The target is a putative tetratricopeptide-like helical domain-containing protein from asterids, and the sequence shown may be just one domain of it.

Target sequence: MILMCYPLHHQPVTLPRGFKSDIGKGGGDVGGTTELEGLPPPPAGVTSSLTKNKGMDNYKAGQYPDAIKWLSWAVILLEKAGDNAGTMEVLSSRASCYKEVGEYKKAVAGYSKVLEQDGKNVAVLVQRALLYESMEKYKLGAEDLRTVMNIDPGNKVARITIHRLTKLAS

The binder is a nanobody that starts as: QVQLVESGGGLVQVGGSLRLSCVVSGSISNLRWMGWYRQAPGKRREMVADISSVGWIDYAGSVKGRFTISRDNAKKTSYLQMNNVKPEDTGVYYCRLTGFNQYWGQGTQVTVSS

In silico complex, binder last:
Amino acid sequence: MILMCYPLHHQPVTLPRGFKSDIGKGGGDVGGTTELEGLPPPPAGVTSSLTKNKGMDNYKAGQYPDAIKWLSWAVILLEKAGDNAGTMEVLSSRASCYKEVGEYKKAVAGYSKVLEQDGKNVAVLVQRALLYESMEKYKLGAEDLRTVMNIDPGNKVARITIHRLTKLAS
Amino acid sequence: QVQLVESGGGLVQVGGSLRLSCVVSGSISNLRWMGWYRQAPGKRREMVADISSVGWIDYAGSVKGRFTISRDNAKKTSYLQMNNVKPEDTGVYYCRLTGFNQYWGQGTQVTVSS
């Protein structure tokens, strides 16, 4: 029997964990500058496709800091091109990387940007709700799952989880 | 509703200078790229300069060394300093803001005369 190859993103992360404080609204990041602070320009000639692919490859290899860097370059290049659909896809992937390294507020921000454009994205709603649970923001998680139940009443994760989060919010 | 309001356009003599401003008003959560584009009569709109939220800058070759783009994130404003202008710089200059969505100003006329 040949074992399926599992994702390498289960490897231990090197970044600090235990981020619990609420930084609030992102400290005046009107242009998104704080989120990407310190990111150098990409090498000349680098495309959004290349940066996205390298970001996903690093994510699968469990190299989350590098994945976040490559995917952040991808976001900026896709935004410059005005490619809204591509931007949303990369934001979702980078949010998953932030979640893996314990940067929960940045992960929430990434999912939330996607949901501003695609508010009925069941997969992203579920991901944000589970992340809210990890952050002990139970009311917010339950609200996301209610939205899921309205769109996809058969969603098993939402059905199992919504009661738990609602009770914890009370 | 997001609005981009350009100002500073007008008549300028060859070799002169002009400063364009673009103020973003309204509710917006993403000011990733602020840029300046121009359209001369009978030509397509072309990029002049772009500046990202993290300070990355891109210039058209025809304006490099003469034009400078900058931004003030607190004021939601971008600036285009046009120095040593040439007749080929004549056109309508449009402010562009992009991130999740793309926004354009209504344009401001720049006319370079001898």

The site on the target includes a glycine-rich loop at D29 to G32, a helical stretch carrying T33, E35 and L36, and a proline-rich loop at L39 to P42. Further helices supply I76, E79 and K80, and a patch formed by N84, T87, M88, L91, K113 and Q117. Numbering runs sequentially along each chain and follows no antibody scheme.

All structures and effects on binding here are computed predictions, not laboratory measurements. Each variant is built on the best design so far, called the template, and compared with it. Substitutions are always in the binder.

True or false: D50E/G99H/N101S changes predicted binding very little.

Result: False; it deteriorates, and the starting design remains the template. There, CDR2 residue D50 rests against target K80, while G99 and N101 in CDR3 only graze the target. The variant cannot be placed reliably, so crowding by the larger glutamate or histidine is only a possible explanation.

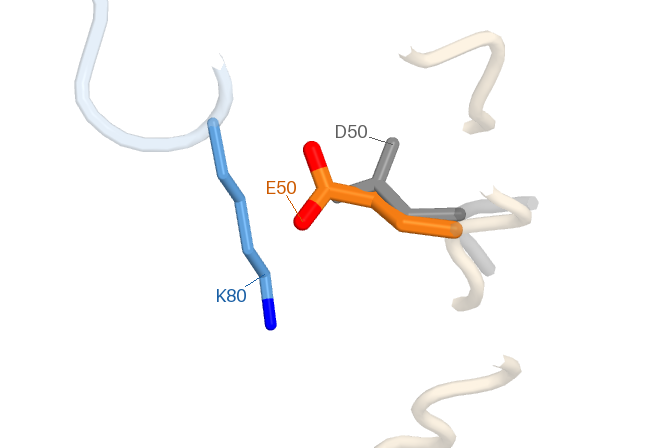
D50E beside target K80, with the old side chain gray, the new one orange and the target blue. Only one of the repeated predictions is pictured each time, with dashes for its possible hydrogen bonds; the discussion ignores those that don't recur across predictions.

In which direction does W33R/N101L push predicted binding?

Result: Downward. In the template, W33 of CDR1 lies against target I76, E79 and K80 and hydrogen-bonds to the I76 backbone. The variant has no dependable pose. Arginine probably replaces that broad aromatic surface poorly, though N101L may share the blame.

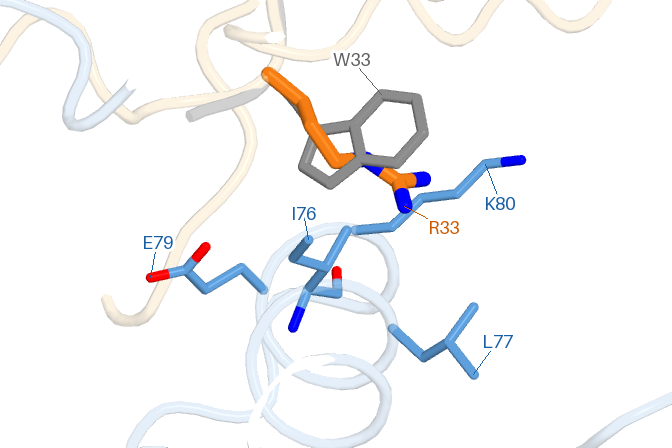
W33R laid onto the template's pose, with target I76, E79 and K80.

Is V54I/W56I/N101G predicted to be an improvement on the template?

Result: No, roughly equal, so it is not kept. In CDR2, I54 reaches beyond target L36 to L39 and I76, but I56 keeps only target P42 of the tryptophan's broad footprint. G101 makes no steady contact. The binder shifts, losing hydrogen bonds from its N30 and R96 while its D50 gains a salt bridge to target K80. Gains and losses may cancel.

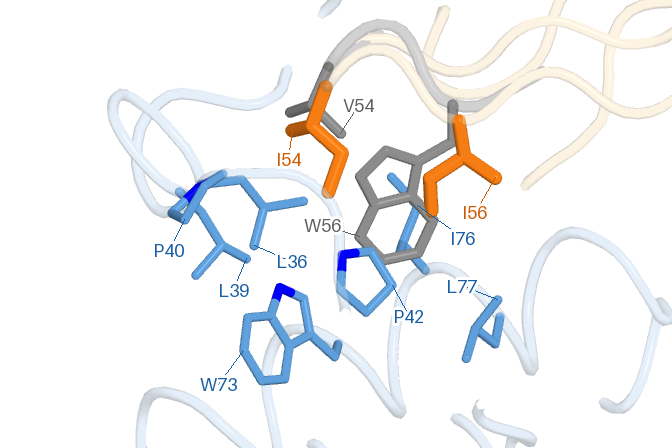
W56I and V54I near target L36, L39, P42 and I76, with the old binder laid onto the new pose.

If we introduce L31F/V54I, should we expect the binder to improve?

Result: Yes, improvement is expected, and this becomes the template. The longer I54 keeps target L36 and adds L39, a natural match of aliphatic side chains. F31 gives up the leucine's contacts with target V30 and G31 and merely brushes T33. The pose shifts, and binder N30 loses its hydrogen bond to target E79. The added packing may explain the gain, but neither substitution is tested alone.

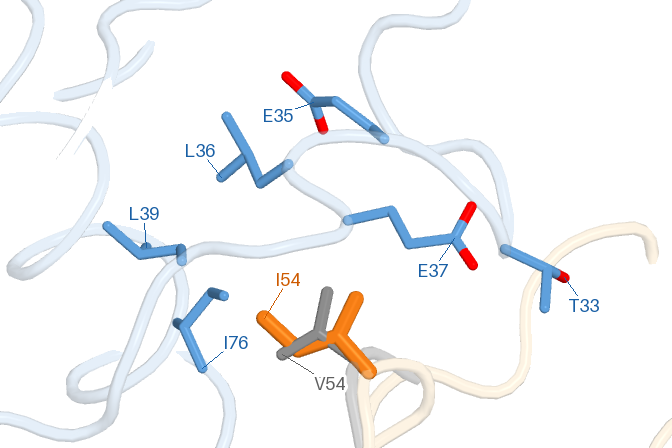
V54I among target T33, L36, L39 and I76.

True or false: compared with this template, I54V/T98V makes little difference to modelled binding.

Result: False; it deteriorates sharply, leaving no reliable pose. In the template, I54 touches target L36 and L39, and T98 in CDR3 hydrogen-bonds to the backbone of target E79. Valine resembles threonine in shape but lacks its hydroxyl. Since the starting design docks with V54, T98V is the likelier culprit.

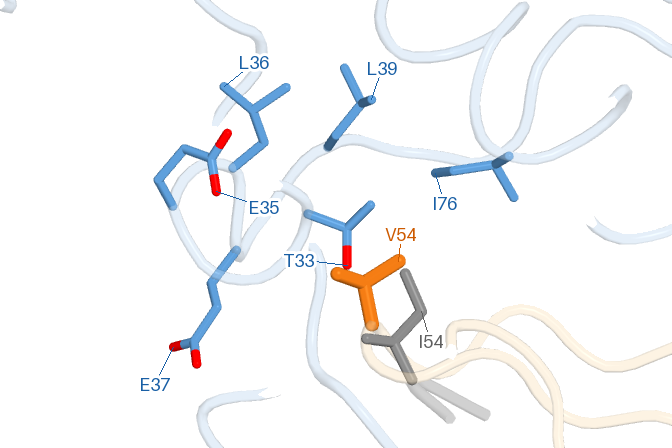
I54V with target L36, L39 and I76.

Which way does R32Y/W33K/S53N move predicted binding?

Result: Steeply downward, with no trustworthy placement. The template's R32 forms salt bridges with target E35 and E79, its W33 covers the neighboring helix surface, and its S53 meets target T33. Tyrosine cannot form those salt bridges and lysine has no ring, so two CDR1 anchors plausibly go at once.

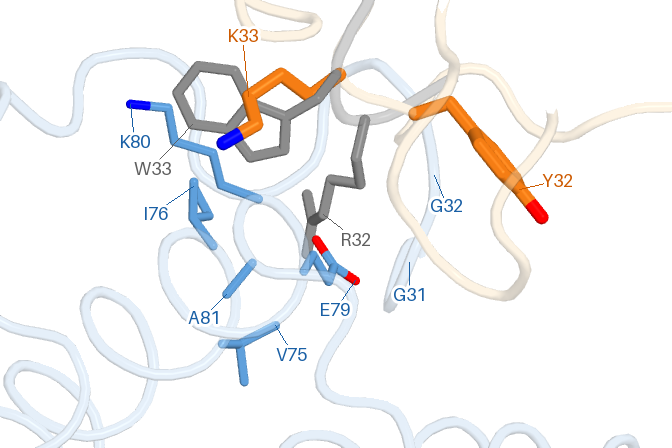
R32Y and W33K laid onto the template's pose, near target I76, E79 and K80.

Would you predict N30F/S53N/W56F to improve on the template?

Result: No, it is a large predicted step backward. Beforehand, binder N30 touches target G31 and binder S53 touches target T33. The binder's W56 spreads over the target's proline-rich loop, W73 and I76, and donates a hydrogen bond to the L39 backbone. Phenylalanine cannot make that bond, but without a credible new pose the cause stays open.

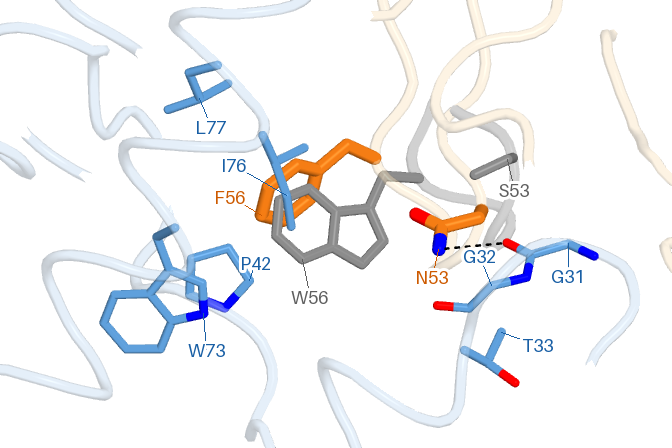
W56F and S53N with target T33, P42, W73 and I76.

Should we expect a better binder from S53T/W56I/F100Q?

Result: No, expect a severe decline. The template's F100, in CDR3, nestles against target T87, M88 and L91, with N84, K113 and Q117 around it. Polar glutamine probably suits this partly greasy patch less well, and W56I removes another ring. The variant finds no convincing pose, and S53T may also contribute.

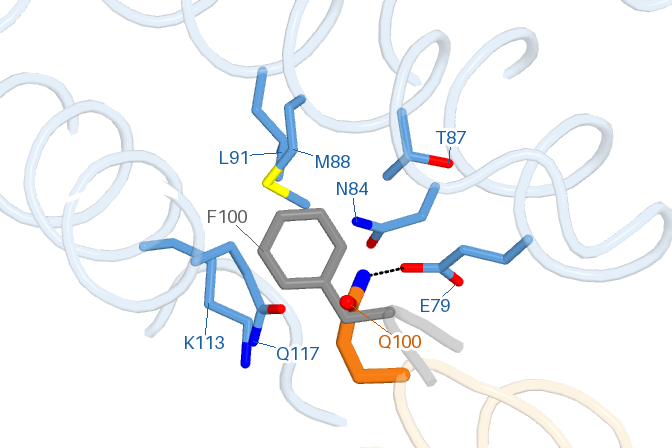
F100Q among target N84, T87, M88, L91, K113 and Q117.

True or false: D50V/S52L/W56F leaves predicted binding about where it is.

Result: False; it improves, and all three substitutions enter the template. S52 has no steady contact, whereas L52 reaches target L36 and I76, plausibly filling a hydrophobic gap. V50 still leans on target K80. F56 holds target P40 to P42 and I76 but lets go of L39 and W73, so the tryptophan's hydrogen bond appears dispensable here.

The pose also shifts. Binder S29 and S53 gain hydrogen bonds to the backbone of target G31, while binder R96 loses its bond to the backbone of target K80. The credit belongs to the combination.

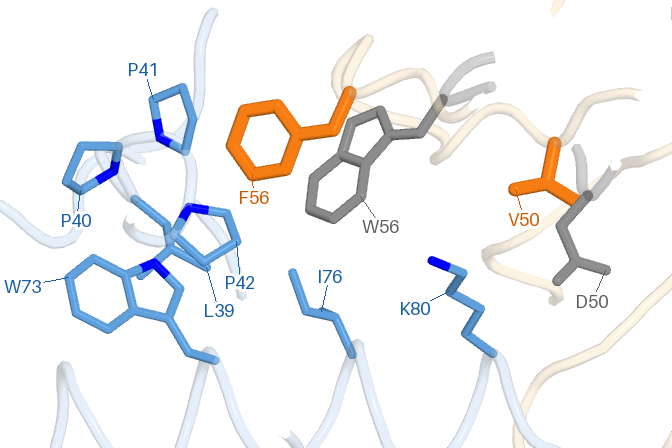
W56F and D50V with target L39 to P42, I76 and K80.

In which direction does W33Q/G99T push modelled binding?

Result: Far downward, with no dependable pose. Glutamine could in principle donate W33's hydrogen bond to the backbone of target I76, but it offers much less surface to I76, E79 and K80. Threonine also adds bulk where binder G99 skims target E79. Either change could be responsible.

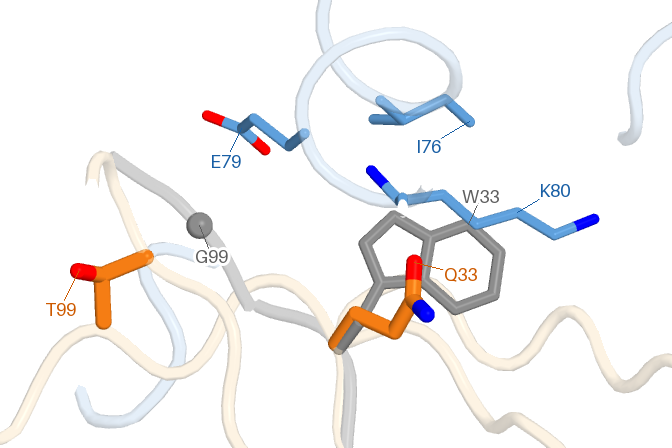
W33Q and G99T laid onto the template's pose, beside target I76, E79 and K80.

Is S53L/I54V/F56W predicted to be a step up from the template?

Result: No, a long step backward. W56 regains target L39 and W73, but V54 keeps only target L36. L53 touches target T33 instead of hydrogen-bonding to the G31 backbone. Binder S29 also loses its hold on target V30 and G31, and binder R32 leaves target L36. A wider aromatic footprint apparently cannot offset these losses.

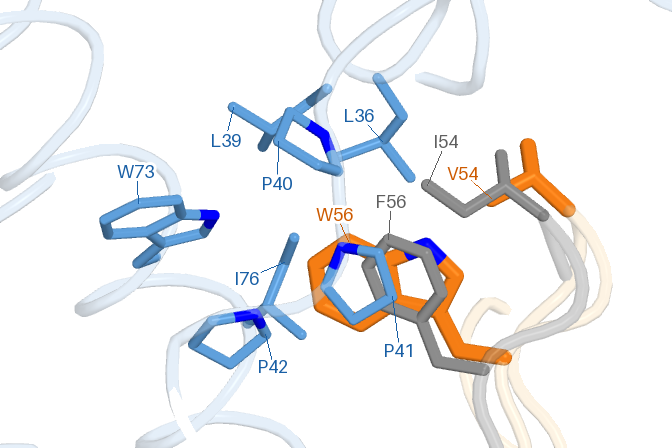
F56W and I54V with target L36, L39 to P42 and W73.

If we introduce S29W/F56T, should we expect an improvement?

Result: No, expect a steep decline. The template's small S29 sits against target V30 and bonds backbone to backbone with G31, where tryptophan may not fit. Threonine, meanwhile, removes the ring facing the target's prolines. Both explanations are inferences, since the variant cannot be placed with confidence.

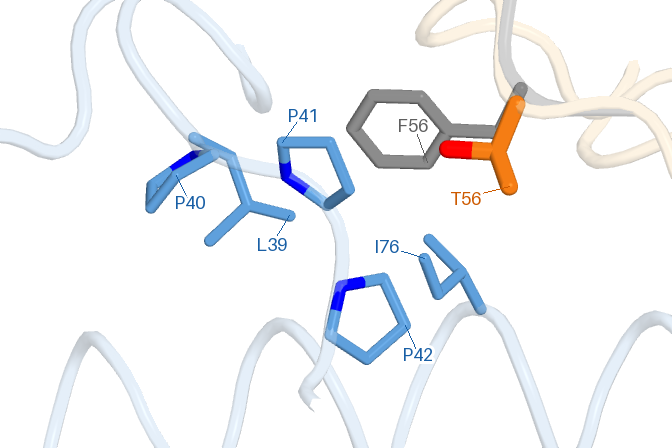
F56T laid onto the template's pose, with target L39 to P42 and I76.

True or false: F31L/Y59L/N101G has very little effect on predicted binding.

Result: False; it improves, giving a new template. The restored L31 settles on target V30, where F31 only skims target G31. Binder position 59 has no steady contact before or after, and G101 lightly touches target N84. Binder S29 loses its grip on the glycine-rich loop, but binder R32 no longer sits near target R94, perhaps easing repulsion between positive charges. These small changes do not clearly explain the gain.

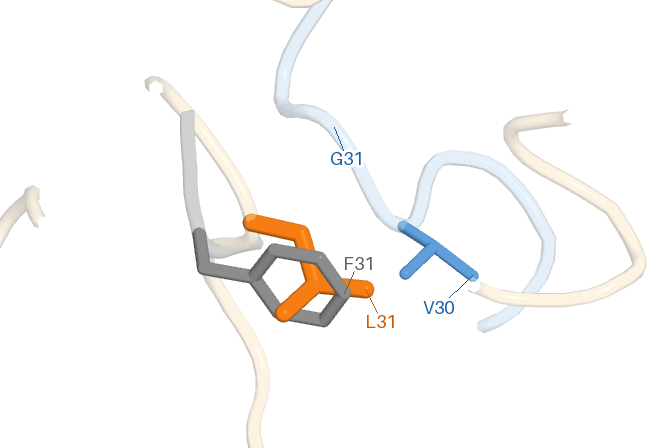
F31L beside target V30 and G31.

Where does I54V/D58E take predicted binding?

Result: Upward, and both substitutions are carried forward. V54 touches target T33 and L36 just as I54 does, and E58 keeps the salt bridge to target K80. Glutamate's extra reach may give that pair better geometry, but the contact partners are unchanged and do not reveal the cause.

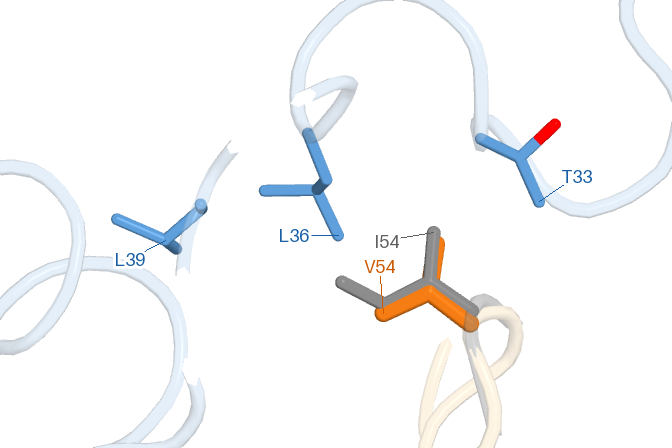
I54V with target T33, L36 and L39.

Would you predict S29T/L52V/R96Q to do better than the template?

Result: No, it is a major predicted setback, with no reliable pose. Binder S29 and R96 have only glancing contacts in the template, whereas L52 spans target L36 and I76. Valine may be too short to do the same, although the other substitutions cannot be cleared.

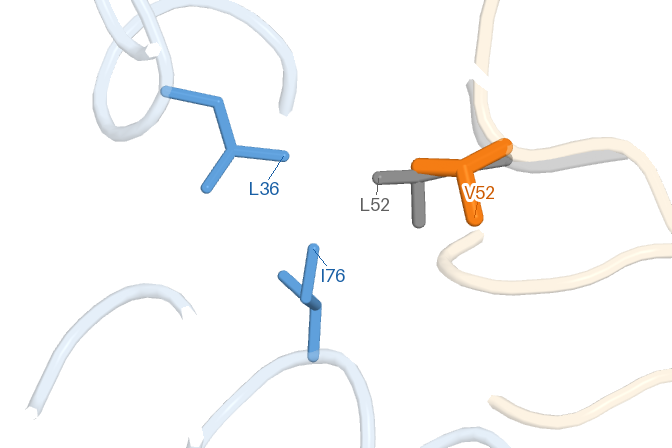
L52V laid onto the template's pose, with target L36 and I76.

With I28T/S29G, should we expect the binder to improve?

Result: No, expect a large decline. The template's I28 lies on target V30 and G31, but neither T28 nor G29 keeps a steady contact. The pose shifts, breaking hydrogen bonds from binder R32 and T98 to the target backbone at G32 and K80, respectively. A more polar, flexible CDR1 may position its neighbors less well.

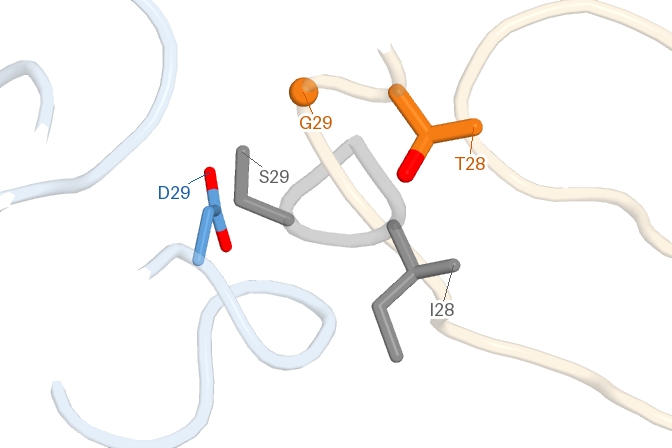
S29G and I28T near target D29, with the old binder laid onto the new pose.

True or false: R32M/R96E hardly alters computed binding.

Result: False; it deteriorates greatly, and no convincing pose emerges. Methionine might mimic R32's packing against target L36, but not its salt bridges to E35 and E79 or its hydrogen bond to G32. R96E reverses a charge at the edge of the interface, near target K80 and A81. Together they probably leave the binder poorly matched to the target's glutamates.

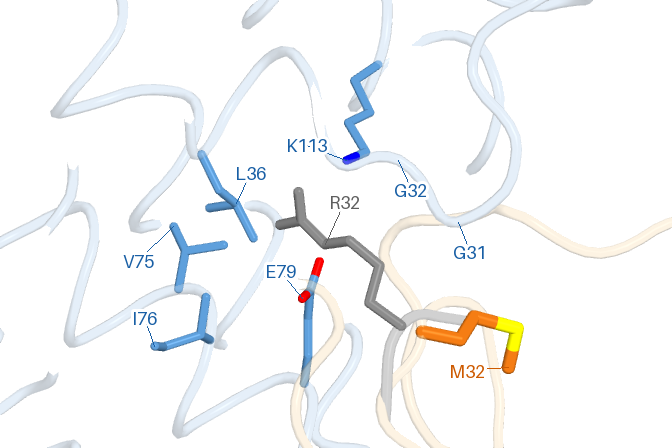
R32M laid onto the template's pose, with target G32, L36, E79 and K113.

In which direction does S29H/N30D/R32N push predicted binding?

Result: Sharply downward, so the template stands. Binder S29 and N30 touch the target only lightly, which points to the loss of R32, though no trustworthy pose confirms it. Asparagine is neutral and probably too short to link target E35 and E79, and N30D adds negative charge to the same binder loop.

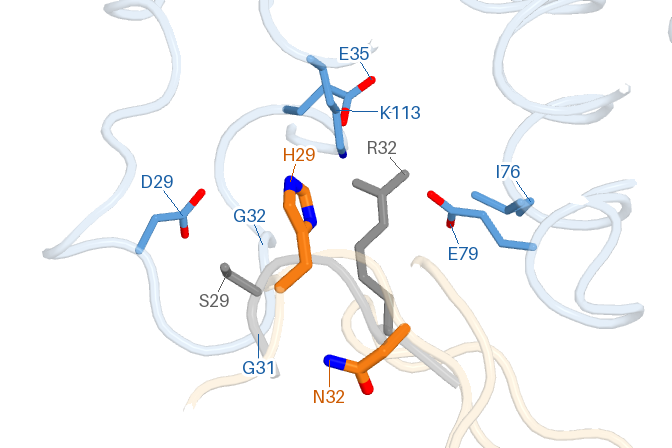
R32N and S29H laid onto the template's pose, with target D29, G32, E35 and E79.

The best design overall is the template reached with I54V/D58E: QVQLVESGGGLVQVGGSLRLSCVVSGSISNLRWMGWYRQAPGKRREMVAVILSVGFIELAGSVKGRFTISRDNAKKTSYLQMNNVKPEDTGVYYCRLTGFGQYWGQGTQVTVSS

It is predicted to bind far better than the starting design, with a confidently modelled interface. Its net substitutions are D50V/S52L/W56F/D58E/Y59L/N101G, since positions 31 and 54 have returned to their original residues.

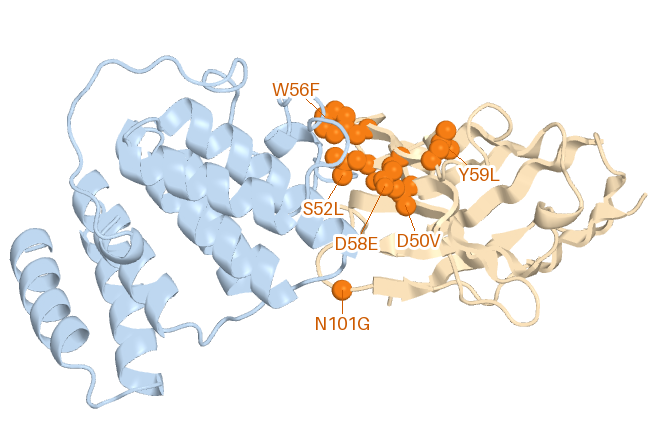
The final complex, with the target pale blue, the binder pale orange and side chains that differ from the start as orange spheres.

Because every variant combines substitutions, the lessons for single positions are inferences. In CDR1, the predictions favor a long, positive R32 between target E35 and E79, an aromatic W33 on target I76, E79 and K80, and a hydrophobic I28 against target V30. In CDR3, they favor the hydroxyl of T98 at the target backbone and the ring of F100 in the patch around target L91, flanked by glycines whose backbones bond to target E79 and N84.

In CDR2, they favor leucine at 52 to reach target L36 and I76, serine at 53 to bond to the backbone of target G31, and an acidic residue at 58 facing target K80. Position 54 accepts valine or isoleucine, depending on its neighbors. A ring at 56 suits the target's prolines, with phenylalanine sufficient alongside V50 and L52.

The predictions argue against replacing binder R32 or W33, enlarging S53 or altering S29, since every variant that does so fares worse. On thinner evidence, they also discourage shortening L52, removing the T98 hydroxyl, or putting polar side chains at 28, 56 or 100.